# Mutations in a nanobody designed against an ABM domain-containing protein

The target is an ABM domain-containing protein from the Rhizobium/Agrobacterium group.

Target sequence: MSITVVVSIKGTSVEKIREVATARPDLSEALGTLLKKHGVISHKRYHNGDDILDIDEWESEEGFQNFLTEARPLIDELARLRGSETPTDKVWFPL

Starting nanobody, numbered sequentially along the chain: QVQLVESGGGLVQPGGSLRLSCAASGFTDDILFMAWFRQAPGKEREGVSWLNSVLNLETYVDSVKDRFTISRHNANNTVYLQMNMLKPEDTAIYYCAARDIRRIRGTRYPRDYWGQGTQVTVSS

Backbone model:
């Protein structure tokens, strides 16, 4: 069953995200690869100036949880490089 | 079978422009990631520009920022590198790279592919 995951990343900006992506393209490559490896359908990112919101569609909750497990070190390093809080997520199920 | 074929290299004077093309064939799904790398004589291969289709990011190494533009034409599966204001230090063999996800017996594996390279020479 597909799911929607809403990810909140507080305390960062578009500028900082692009700075990190330029300095460490290997981390962006790894993140995109792990997302697709575990069955992300789509990844959409939004900002409000101070915070980032991702709306991600996944083939399954199992795929999302496996992604989190494998990607934990990568997610933590990206948060460290951005100087932001660790992302939080909320799982939503289709009606 | 997957192939990446670069073209568009050549000799150009400083300040000139070139457009590199990378024709991709044999991919069955969307390419996750395409990039341009370059290798100057006596130096290690370095990344130049990245197009990450999963994260919707286009990035550039600082030395080419605002001079080079990466783009993709989906209708013919071609990725371009528009190189403007070329400098002698841009002289290198330029390689196209791509990543997809291959499913083998239900398991997903990332696979990397490289072109053969195209020479760019910036010289008076």
């Amino acid at each position: 069953m597909s799911i929607t995951v809403v990810v909140s990343i507080k305390g960062t900006s578009v500028e900082k995200i692009r700075e990190v992506a330029t300095a460490r393209p290997d981390l962006s490559e790894a993140l995109g690869t792990l997302l697709k490896k575990h069955g992300v359908i789509s990844h959409k990112r939004y900002h409000n100036g101070d915070d980032i919101l991702d709306i991600d569609e996944w083939e399954s909750e199992e795929g999302f949880q496996n992604f989190l497990t494998e990607a934990r070190p990568l997610i933590d390093e990206l948060a460290r490089l951005r100087g932001s809080e660790t992302p939080t997520d909320k799982v939503w199920f289709p009606l | 079978q997957v192939q990446l074929v670069e073209s568009g290299g050549g000799l150009v004077q400083p300040g000139g422009s070139l457009r590199l093309s990378c024709a991709a064939s044999g991919f069955t799904d969307d390419i996750l990631f395409m990039a341009w790398f370059r290798q100057a004589p006596g130096k290690e291969r370095e990344g130049v520009s990245w197009l990450n289709s999963v994260l919707n990011l286009e990035t550039y190494v600082d030395s080419v920022k605002d001079r080079f533009t990466i783009s993709r034409h989906n209708a013919n599966n071609t990725v371009y590198l528009q190189m403007n204001m070329l400098k002698p230090e841009d002289t290198a063999i330029y390689y196209c790279a791509a990543r997809d996800i291959r499913r083998i017996r239900g398991t997903r594996y990332p696979r990397d592919y490289w072109g053969q390279g195209t020479q760019v020479t910036v010289s008076s």

All structures and effects described here are computed predictions, not experimental measurements.

## 1. I104P

I104P, in CDR3, is predicted to improve binding. Neither isoleucine nor proline holds a steady target contact here, but the pose shifts. Binder F33, L57 and T59 gain packing against target G32, A21 and R18, respectively, while binder R99 loses its hydrogen bond and packing with target T33. Proline restricts the backbone, so it may act indirectly by shaping the loop. This variant becomes the current lead.

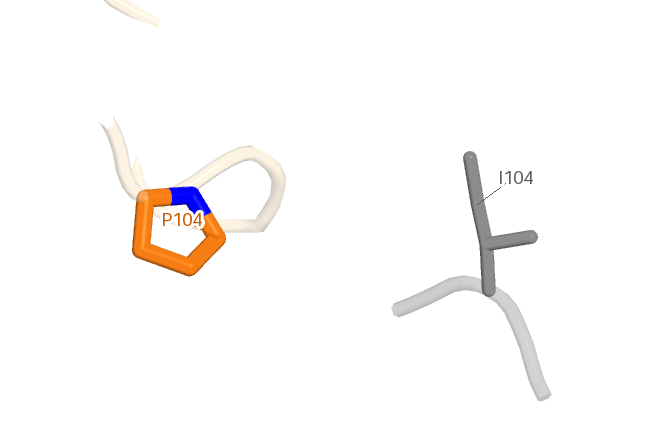
I104P, with the old binder overlaid on the new pose, the old side chain in gray and the new one in orange; target residues, blue in these close-ups, are too distant to appear. The close-ups each come from a single predicted structure, whose polar contacts are dashed; the description keeps to bonds found in a majority of the models.

## 2. I101V/R102K/P104I

Predicted binding is greatly reduced by the CDR3 mutations I101V/R102K/P104I. Binder I101 packs against target T33 and K36, whereas the shorter valine only grazes K36. Positions 102 and 104 have no steady contact before or after. Elsewhere, salt bridges to target E15 and E29 disappear, although some hydrogen bonds form. Removing the helpful proline may contribute, but the mutations are not separated, and the current lead stays.

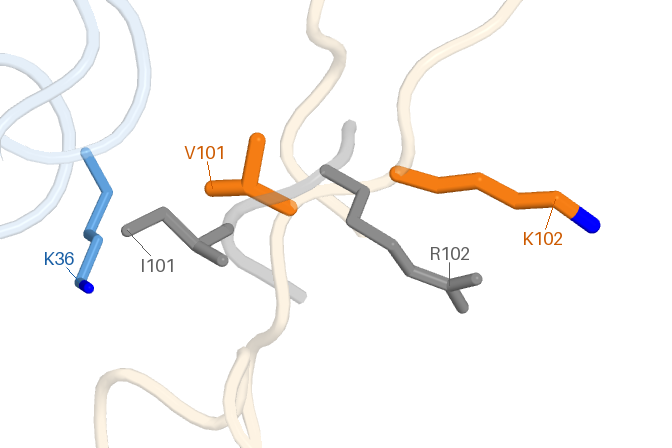
I101V/R102K beside target K36, with the old binder overlaid on the new pose.

## 3. L32I/L55Y/E58Q

L32I/L55Y/E58Q is expected to hurt badly. In the current lead, L32 of CDR1 rests on target K36, L55 of CDR2 packs against target S28, L31 and H43, and binder E58 lightly touches target R18. The variant cannot be placed reliably, so its contacts are unknown. Tyrosine may be too large for the leucine site, though the other mutations could also be responsible.

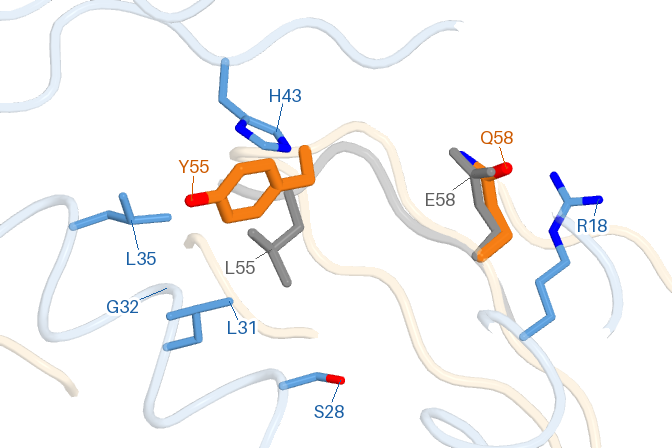
L55Y/E58Q overlaid on the earlier pose, with target R18, S28, L31 and H43.

## 4. V54K/I101V/T107S

The V54K/I101V/T107S variant is predicted to bind much more weakly. Its position on the target is uncertain. In the current lead, V54 of CDR2 lies against target G32, L35 and K36; in CDR3, I101 meets target T33 and K36, and T107 has no steady partner. Lysine at 54 would bring a long, positive side chain beside both a leucine and another lysine, a plausible but unisolated mismatch.

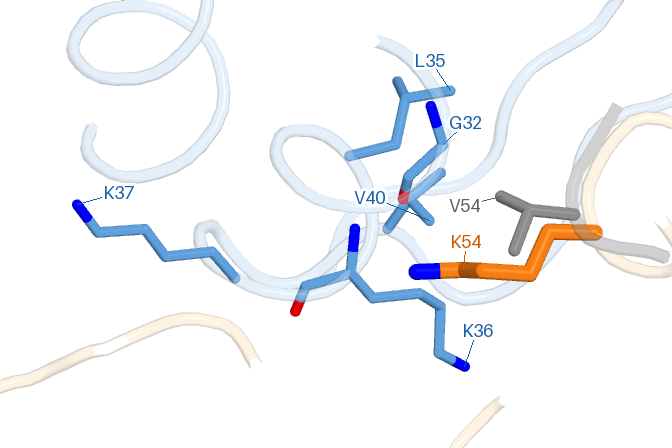
V54K overlaid on the earlier pose, near target G32, L35 and K36.

## 5. V54A

On its own, V54A is predicted to be harmful. Alanine keeps the contacts with target G32 and K36 but no longer reaches L35. Binder I101 also loses its packing on target K36, and binder K65 its salt bridge to target E15. The valine methyl groups probably supply useful nonpolar contact with this helix, and V54 is retained.

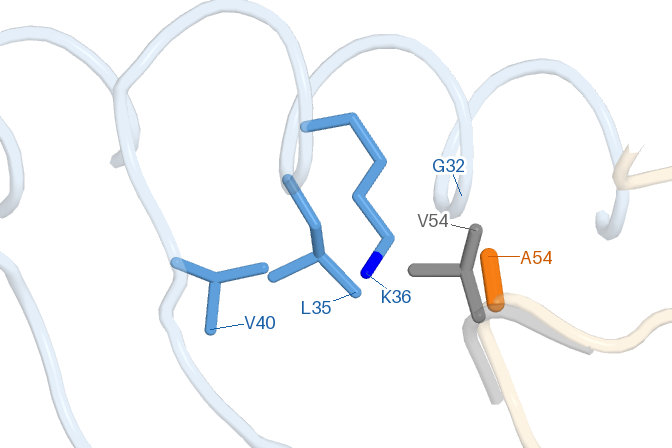
V54A with target G32, L35, K36 and V40.

## 6. R99G

R99G, in CDR3, leaves predicted binding essentially unchanged. The arginine only brushes target E29 in the current lead, and glycine has no steady contact, so the side chain appears dispensable in this setting. Packing of binder T59 on target R18 and the salt bridge from binder K65 to target E15 also disappear without evident cost. The mutation is not carried forward.

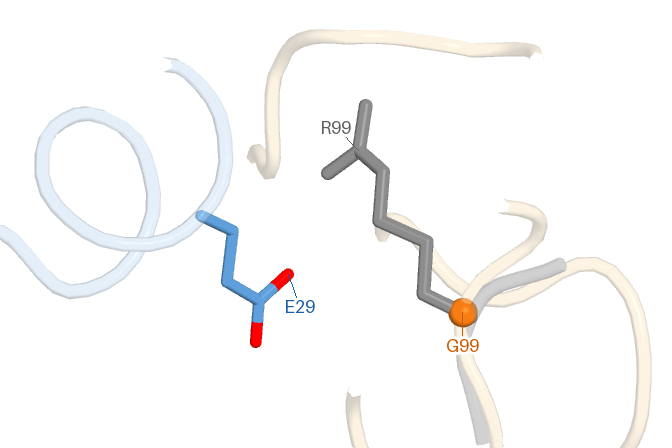
R99G beside target E29.

## 7. F33R/W50M/L55H

A large loss of predicted binding follows F33R/W50M/L55H. In the current lead, F33 of CDR1 covers target E29 and G32, while W50 of CDR2 lies on target P25 and L55 meets target S28, L31 and H43. No dependable complex emerges for the variant. Replacing both aromatic rings and making position 55 more polar probably removes too much close packing, even though arginine could in principle pair with target E29.

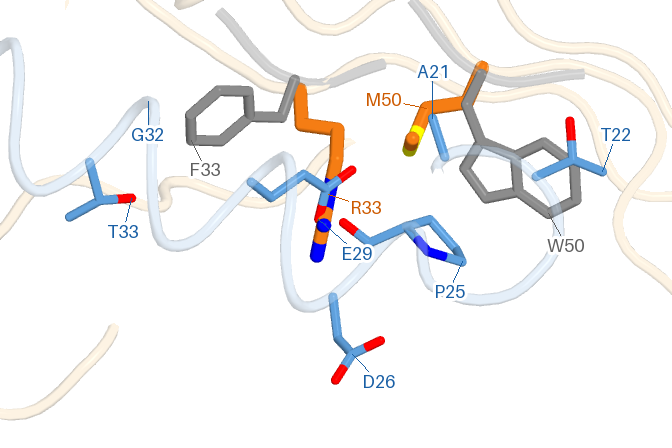
F33R/W50M overlaid on the earlier pose, with target P25, E29 and G32.

## 8. L55T/N56S/L57E

The CDR2 mutations L55T/N56S/L57E are predicted to be very harmful. They replace a continuous stretch of binder contacts: L55 against target S28, L31 and H43, N56 hydrogen bonded to the H43 backbone, and L57 against target A21. The resulting pose is too uncertain to interpret. Shorter side chains at 55 and 56 may fall short of their partners, and glutamate seems poorly suited to an alanine surface.

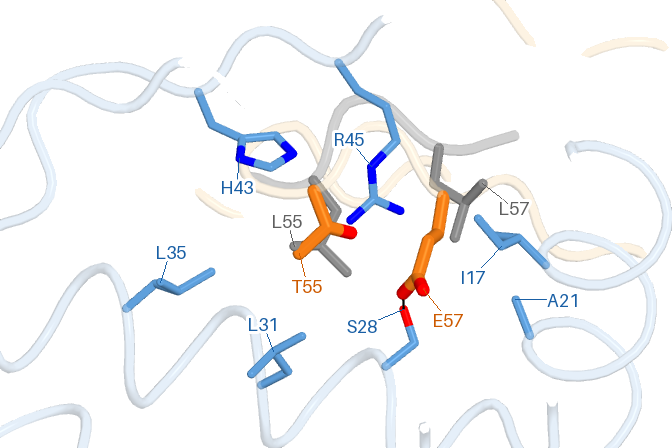
L55T/L57E with target I17, A21, S28, L31 and H43.

## 9. L32I/F33M/L55R

With L32I/F33M/L55R, predicted binding drops sharply. The mutations alter the CDR1 residues that rest on target E29, G32 and K36, along with the CDR2 leucine beside target L31, and the variant has no trustworthy pose. Arginine would put charge into a site that leucine fills with hydrocarbon. Every replacement of L55 so far has fared badly, but always alongside other mutations.

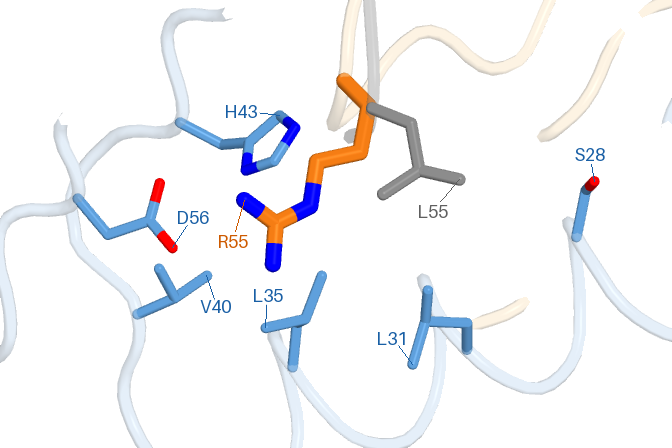
L55R overlaid on the earlier pose, among target S28, L31, L35 and H43.

## 10. T59S/T107S/P110D

T59S/T107S/P110D is predicted to bind more tightly. In CDR2, serine at 59 keeps the packing on target A21 and T22 but gives up R18, which now forms a salt bridge with binder E58. In CDR3, S107 just reaches target D26, position 110 still has no steady contact, and the I101 backbone gains a hydrogen bond to target T33. The new polar interactions may explain the gain, though no single mutation can be credited. All three enter the current lead.

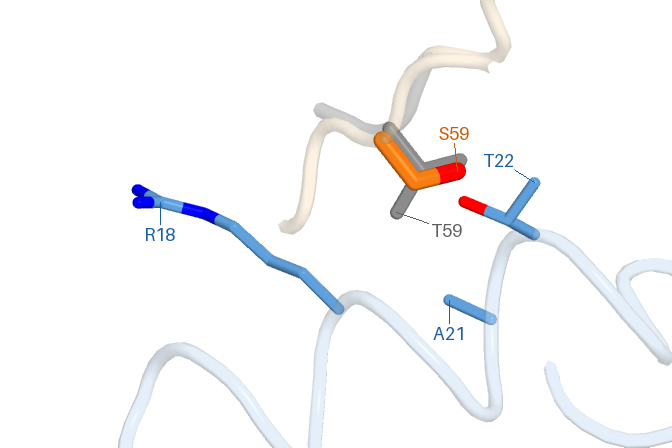
T59S with target R18, A21 and T22.

## 11. R99F

R99F is expected to hurt. In the current lead, binder R99 now packs against target E29 and forms a salt bridge with it. Phenylalanine only skims target E29 and T33, and the hydrogen bond from the binder I101 backbone to T33 is lost. Because glycine was tolerated in the previous lead, lost charge may not be the whole cause: a bulky nonpolar ring may also sit poorly beside the carboxylate.

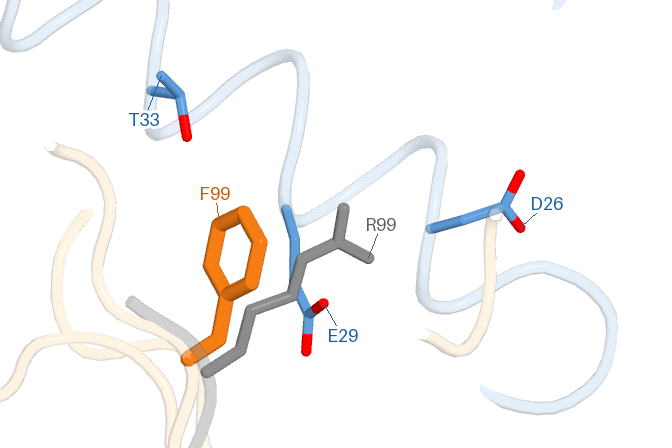
R99F near target D26, E29 and T33.

## 12. N52M/L57M/I101L

Predicted binding is much reduced for N52M/L57M/I101L. In the current lead, N52 of CDR2 hydrogen bonds to the backbone of target S28, L57 packs on target I17 and A21, and I101 of CDR3 engages target T33 and K36. The variant finds no well-defined placement. Methionine cannot reproduce the asparagine's hydrogen bond, which is one possible cause; the altered shapes at 57 and 101 are others.

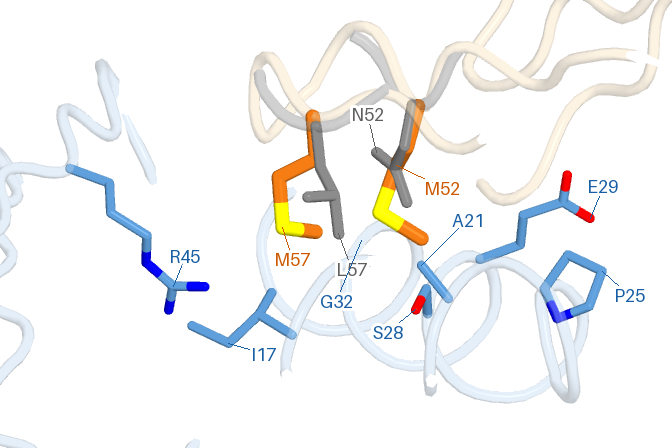
N52M/L57M overlaid on the earlier pose, with target I17, A21 and S28.

## 13. L57I/S59N/G106S

L57I/S59N/G106S is predicted to weaken binding. Binder N59 gains hydrogen bonds to target T22 and the A21 backbone, but isoleucine at 57 barely reaches target I17 and A21, where leucine packs well. In CDR3, position 106 loses its light touch on target D26, and the I101 backbone loses its bond to target T33. The added hydrogen bonds apparently do not offset these losses, and the current lead is kept.

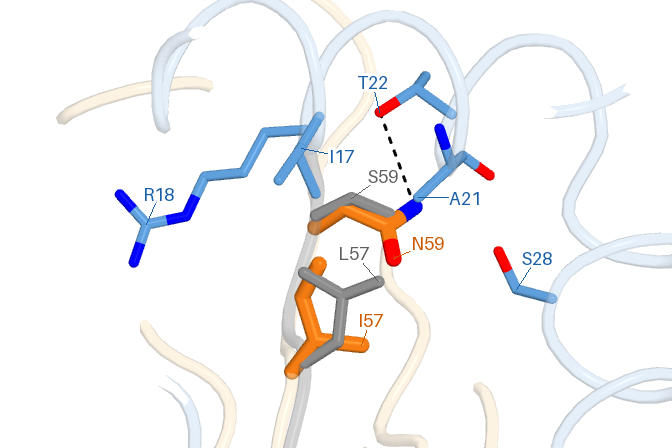
L57I/S59N with target I17, A21 and T22.

## 14. V54D/S59T/R108L

The predicted effect of V54D/S59T/R108L is severely harmful. In the current lead, V54 sits on target G32, L35 and K36, S59 on target A21 and T22, and R108 of CDR3 packs on target P25 while hydrogen bonding to the A23 backbone. No reliable pose is available for comparison. Aspartate would place a charge against target L35, and leucine cannot make the arginine's hydrogen bond; either could contribute.

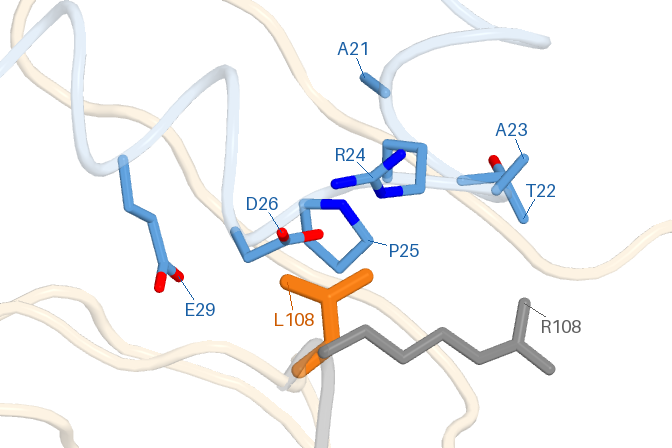
R108L overlaid on the earlier pose, near target T22, A23 and P25.

## 15. R99N/I101V/Y109N

The CDR3 mutations R99N/I101V/Y109N are expected to help. Binder N99 replaces the salt bridge to target E29 with a hydrogen bond. V101 loses packing on target T33 but keeps both its backbone bond to T33 and its contact with target K36. Position 109 has no steady partner in either form. These contacts do not readily explain the gain, but I101V, earlier part of two much poorer variants, is evidently acceptable in this combination. The variant becomes the current lead.

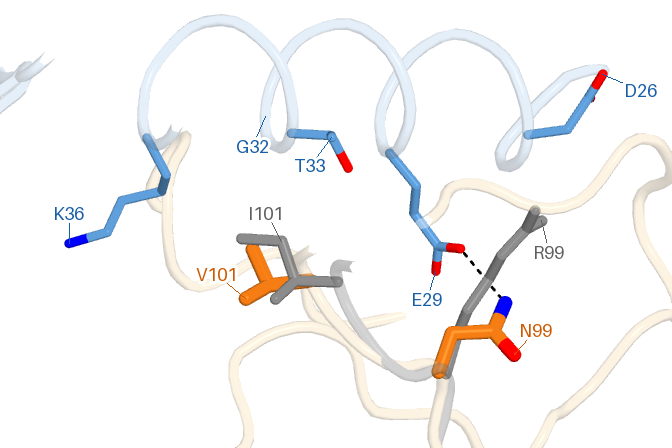
R99N/I101V with target E29, T33 and K36.

## 16. F33N

F33N reduces predicted binding. Asparagine still packs on target E29 but loses the ring's contact with G32, and binder L32 and V54 both lose their packing on target K36. Glycine leaves an open patch of helix that a flat ring can cover, so F33 may both fill that space and help seat its neighbors. The phenylalanine stays.

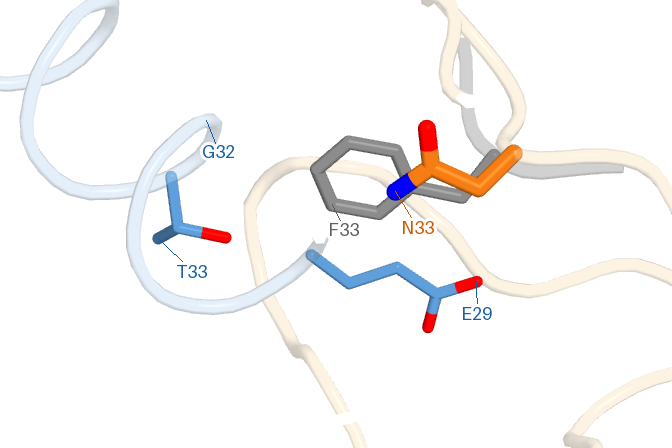
F33N beside target E29, G32 and T33.

## 17. L55D

L55D alone is predicted to bind far more weakly. Aspartate leaves target L31 and H43, instead touching I17, hydrogen bonding to S28 and forming a salt bridge with R45. The pose shifts: binder V54 loses target G32 and K36, and binder N52 trades its bond to the S28 backbone for one to the side chain. The new polar contacts seem a poor exchange for a leucine that holds CDR2 in place.

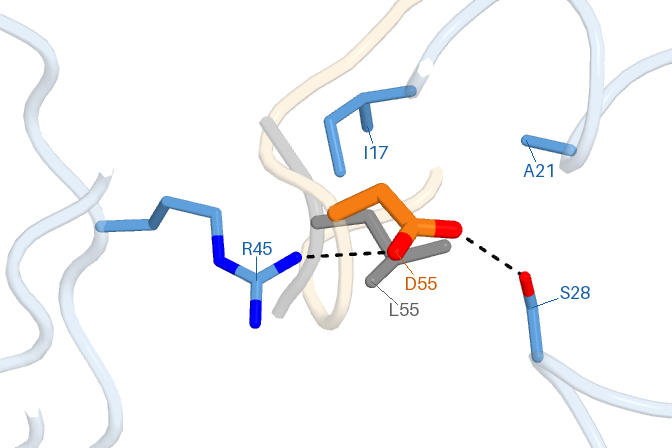
L55D with target I17, S28 and R45, the old binder overlaid on the new pose.

## 18. F33G

Removing the side chain with F33G is expected to hurt greatly. Glycine scarcely touches target E29 and loses G32, while binder L32 moves from target K36 to E29. The penalty exceeds that of F33N, suggesting that this position needs bulk against the helix, which asparagine partly supplies. Added backbone flexibility in CDR1 may also contribute.

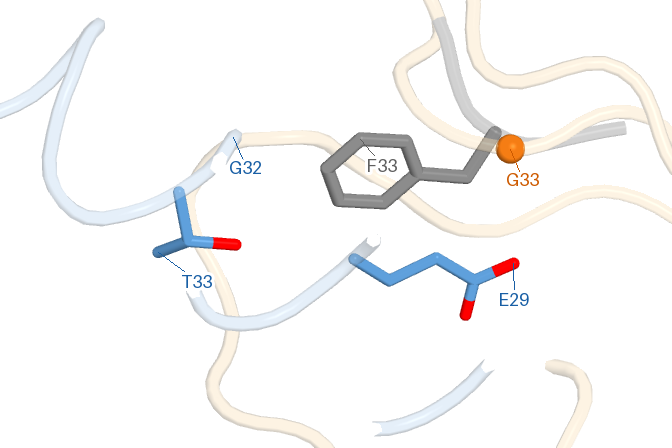
F33G beside target E29, G32 and T33.

## 19. V54I/V101G/R111Y

V54I/V101G/R111Y greatly lowers predicted binding. Binder I54 keeps target G32 and L35 but loses K36. G101 also loses K36, along with the backbone hydrogen bond to target T33. Tyrosine at 111 in CDR3 exchanges a salt bridge with target E29 for a hydrogen bond and packing. A looser hold on the T33 to K36 stretch is a plausible cause, though the individual effects are unresolved. The current lead is retained.

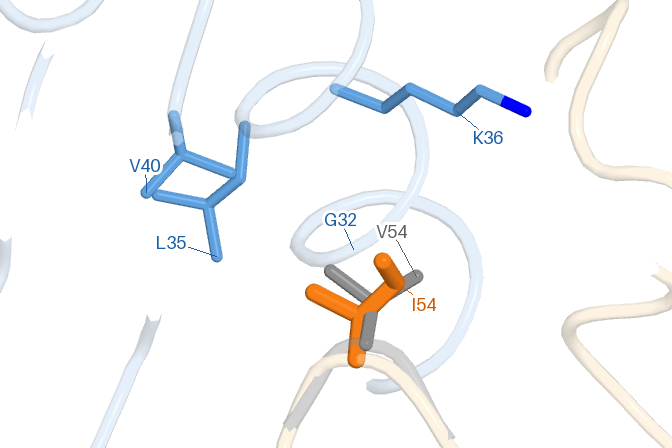
V54I with target G32, L35, K36 and V40.

## What the predictions favor

The best design is variant 15, which carries T59S/R99N/I101V/I104P/T107S/Y109N/P110D. It has a confidently modelled interface and is predicted to bind much more tightly than the starting nanobody.

Final sequence: QVQLVESGGGLVQPGGSLRLSCAASGFTDDILFMAWFRQAPGKEREGVSWLNSVLNLESYVDSVKDRFTISRHNANNTVYLQMNMLKPEDTAIYYCAANDVRRPRGSRNDRDYWGQGTQVTVSS

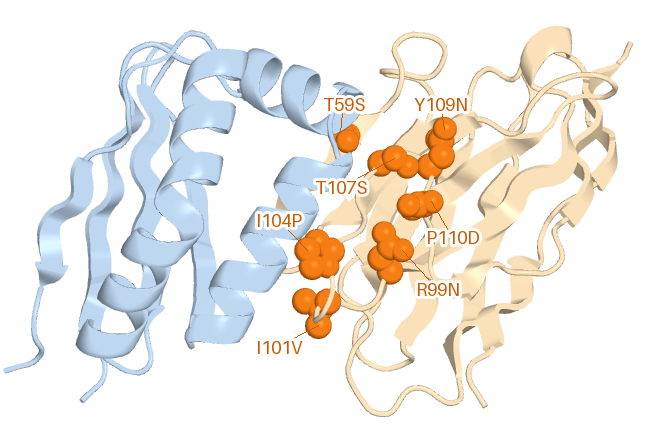
The whole final complex, with the target in pale blue, the binder in pale orange and side chains that differ from the start as orange spheres.

The predictions favor close, nonpolar packing along the target helix that includes S28 to K36. Single mutations give the clearest support for three binder positions: an aromatic ring at 33 over target E29 and G32, valine at 54 against target G32, L35 and K36, and leucine at 55 against target S28, L31 and H43. Binder L32, W50 and L57 extend this surface to target K36, P25 and I17/A21, respectively, although they are mutated only in combinations.

Polar groups are favored around that packing. Binder N52, N56 and R108 hydrogen bond to the target backbone at S28, H43 and T22, and binder E58 pairs with target R18. Target E29 takes a hydrogen bond from binder N99 and a salt bridge from R111. A small serine at binder position 59 fits against target A21 and T22. In CDR3, valine at 101 meets target K36 while its backbone bonds to T33, and proline at 104, helpful on its own, packs on target A30 and T33 in the final model.

The predictions disfavor shrinking binder F33 or V54, placing a charge at 55 and probably at 54, and putting a nonpolar ring at 99. They also argue against trading established packing for extra hydrogen bonds or salt bridges.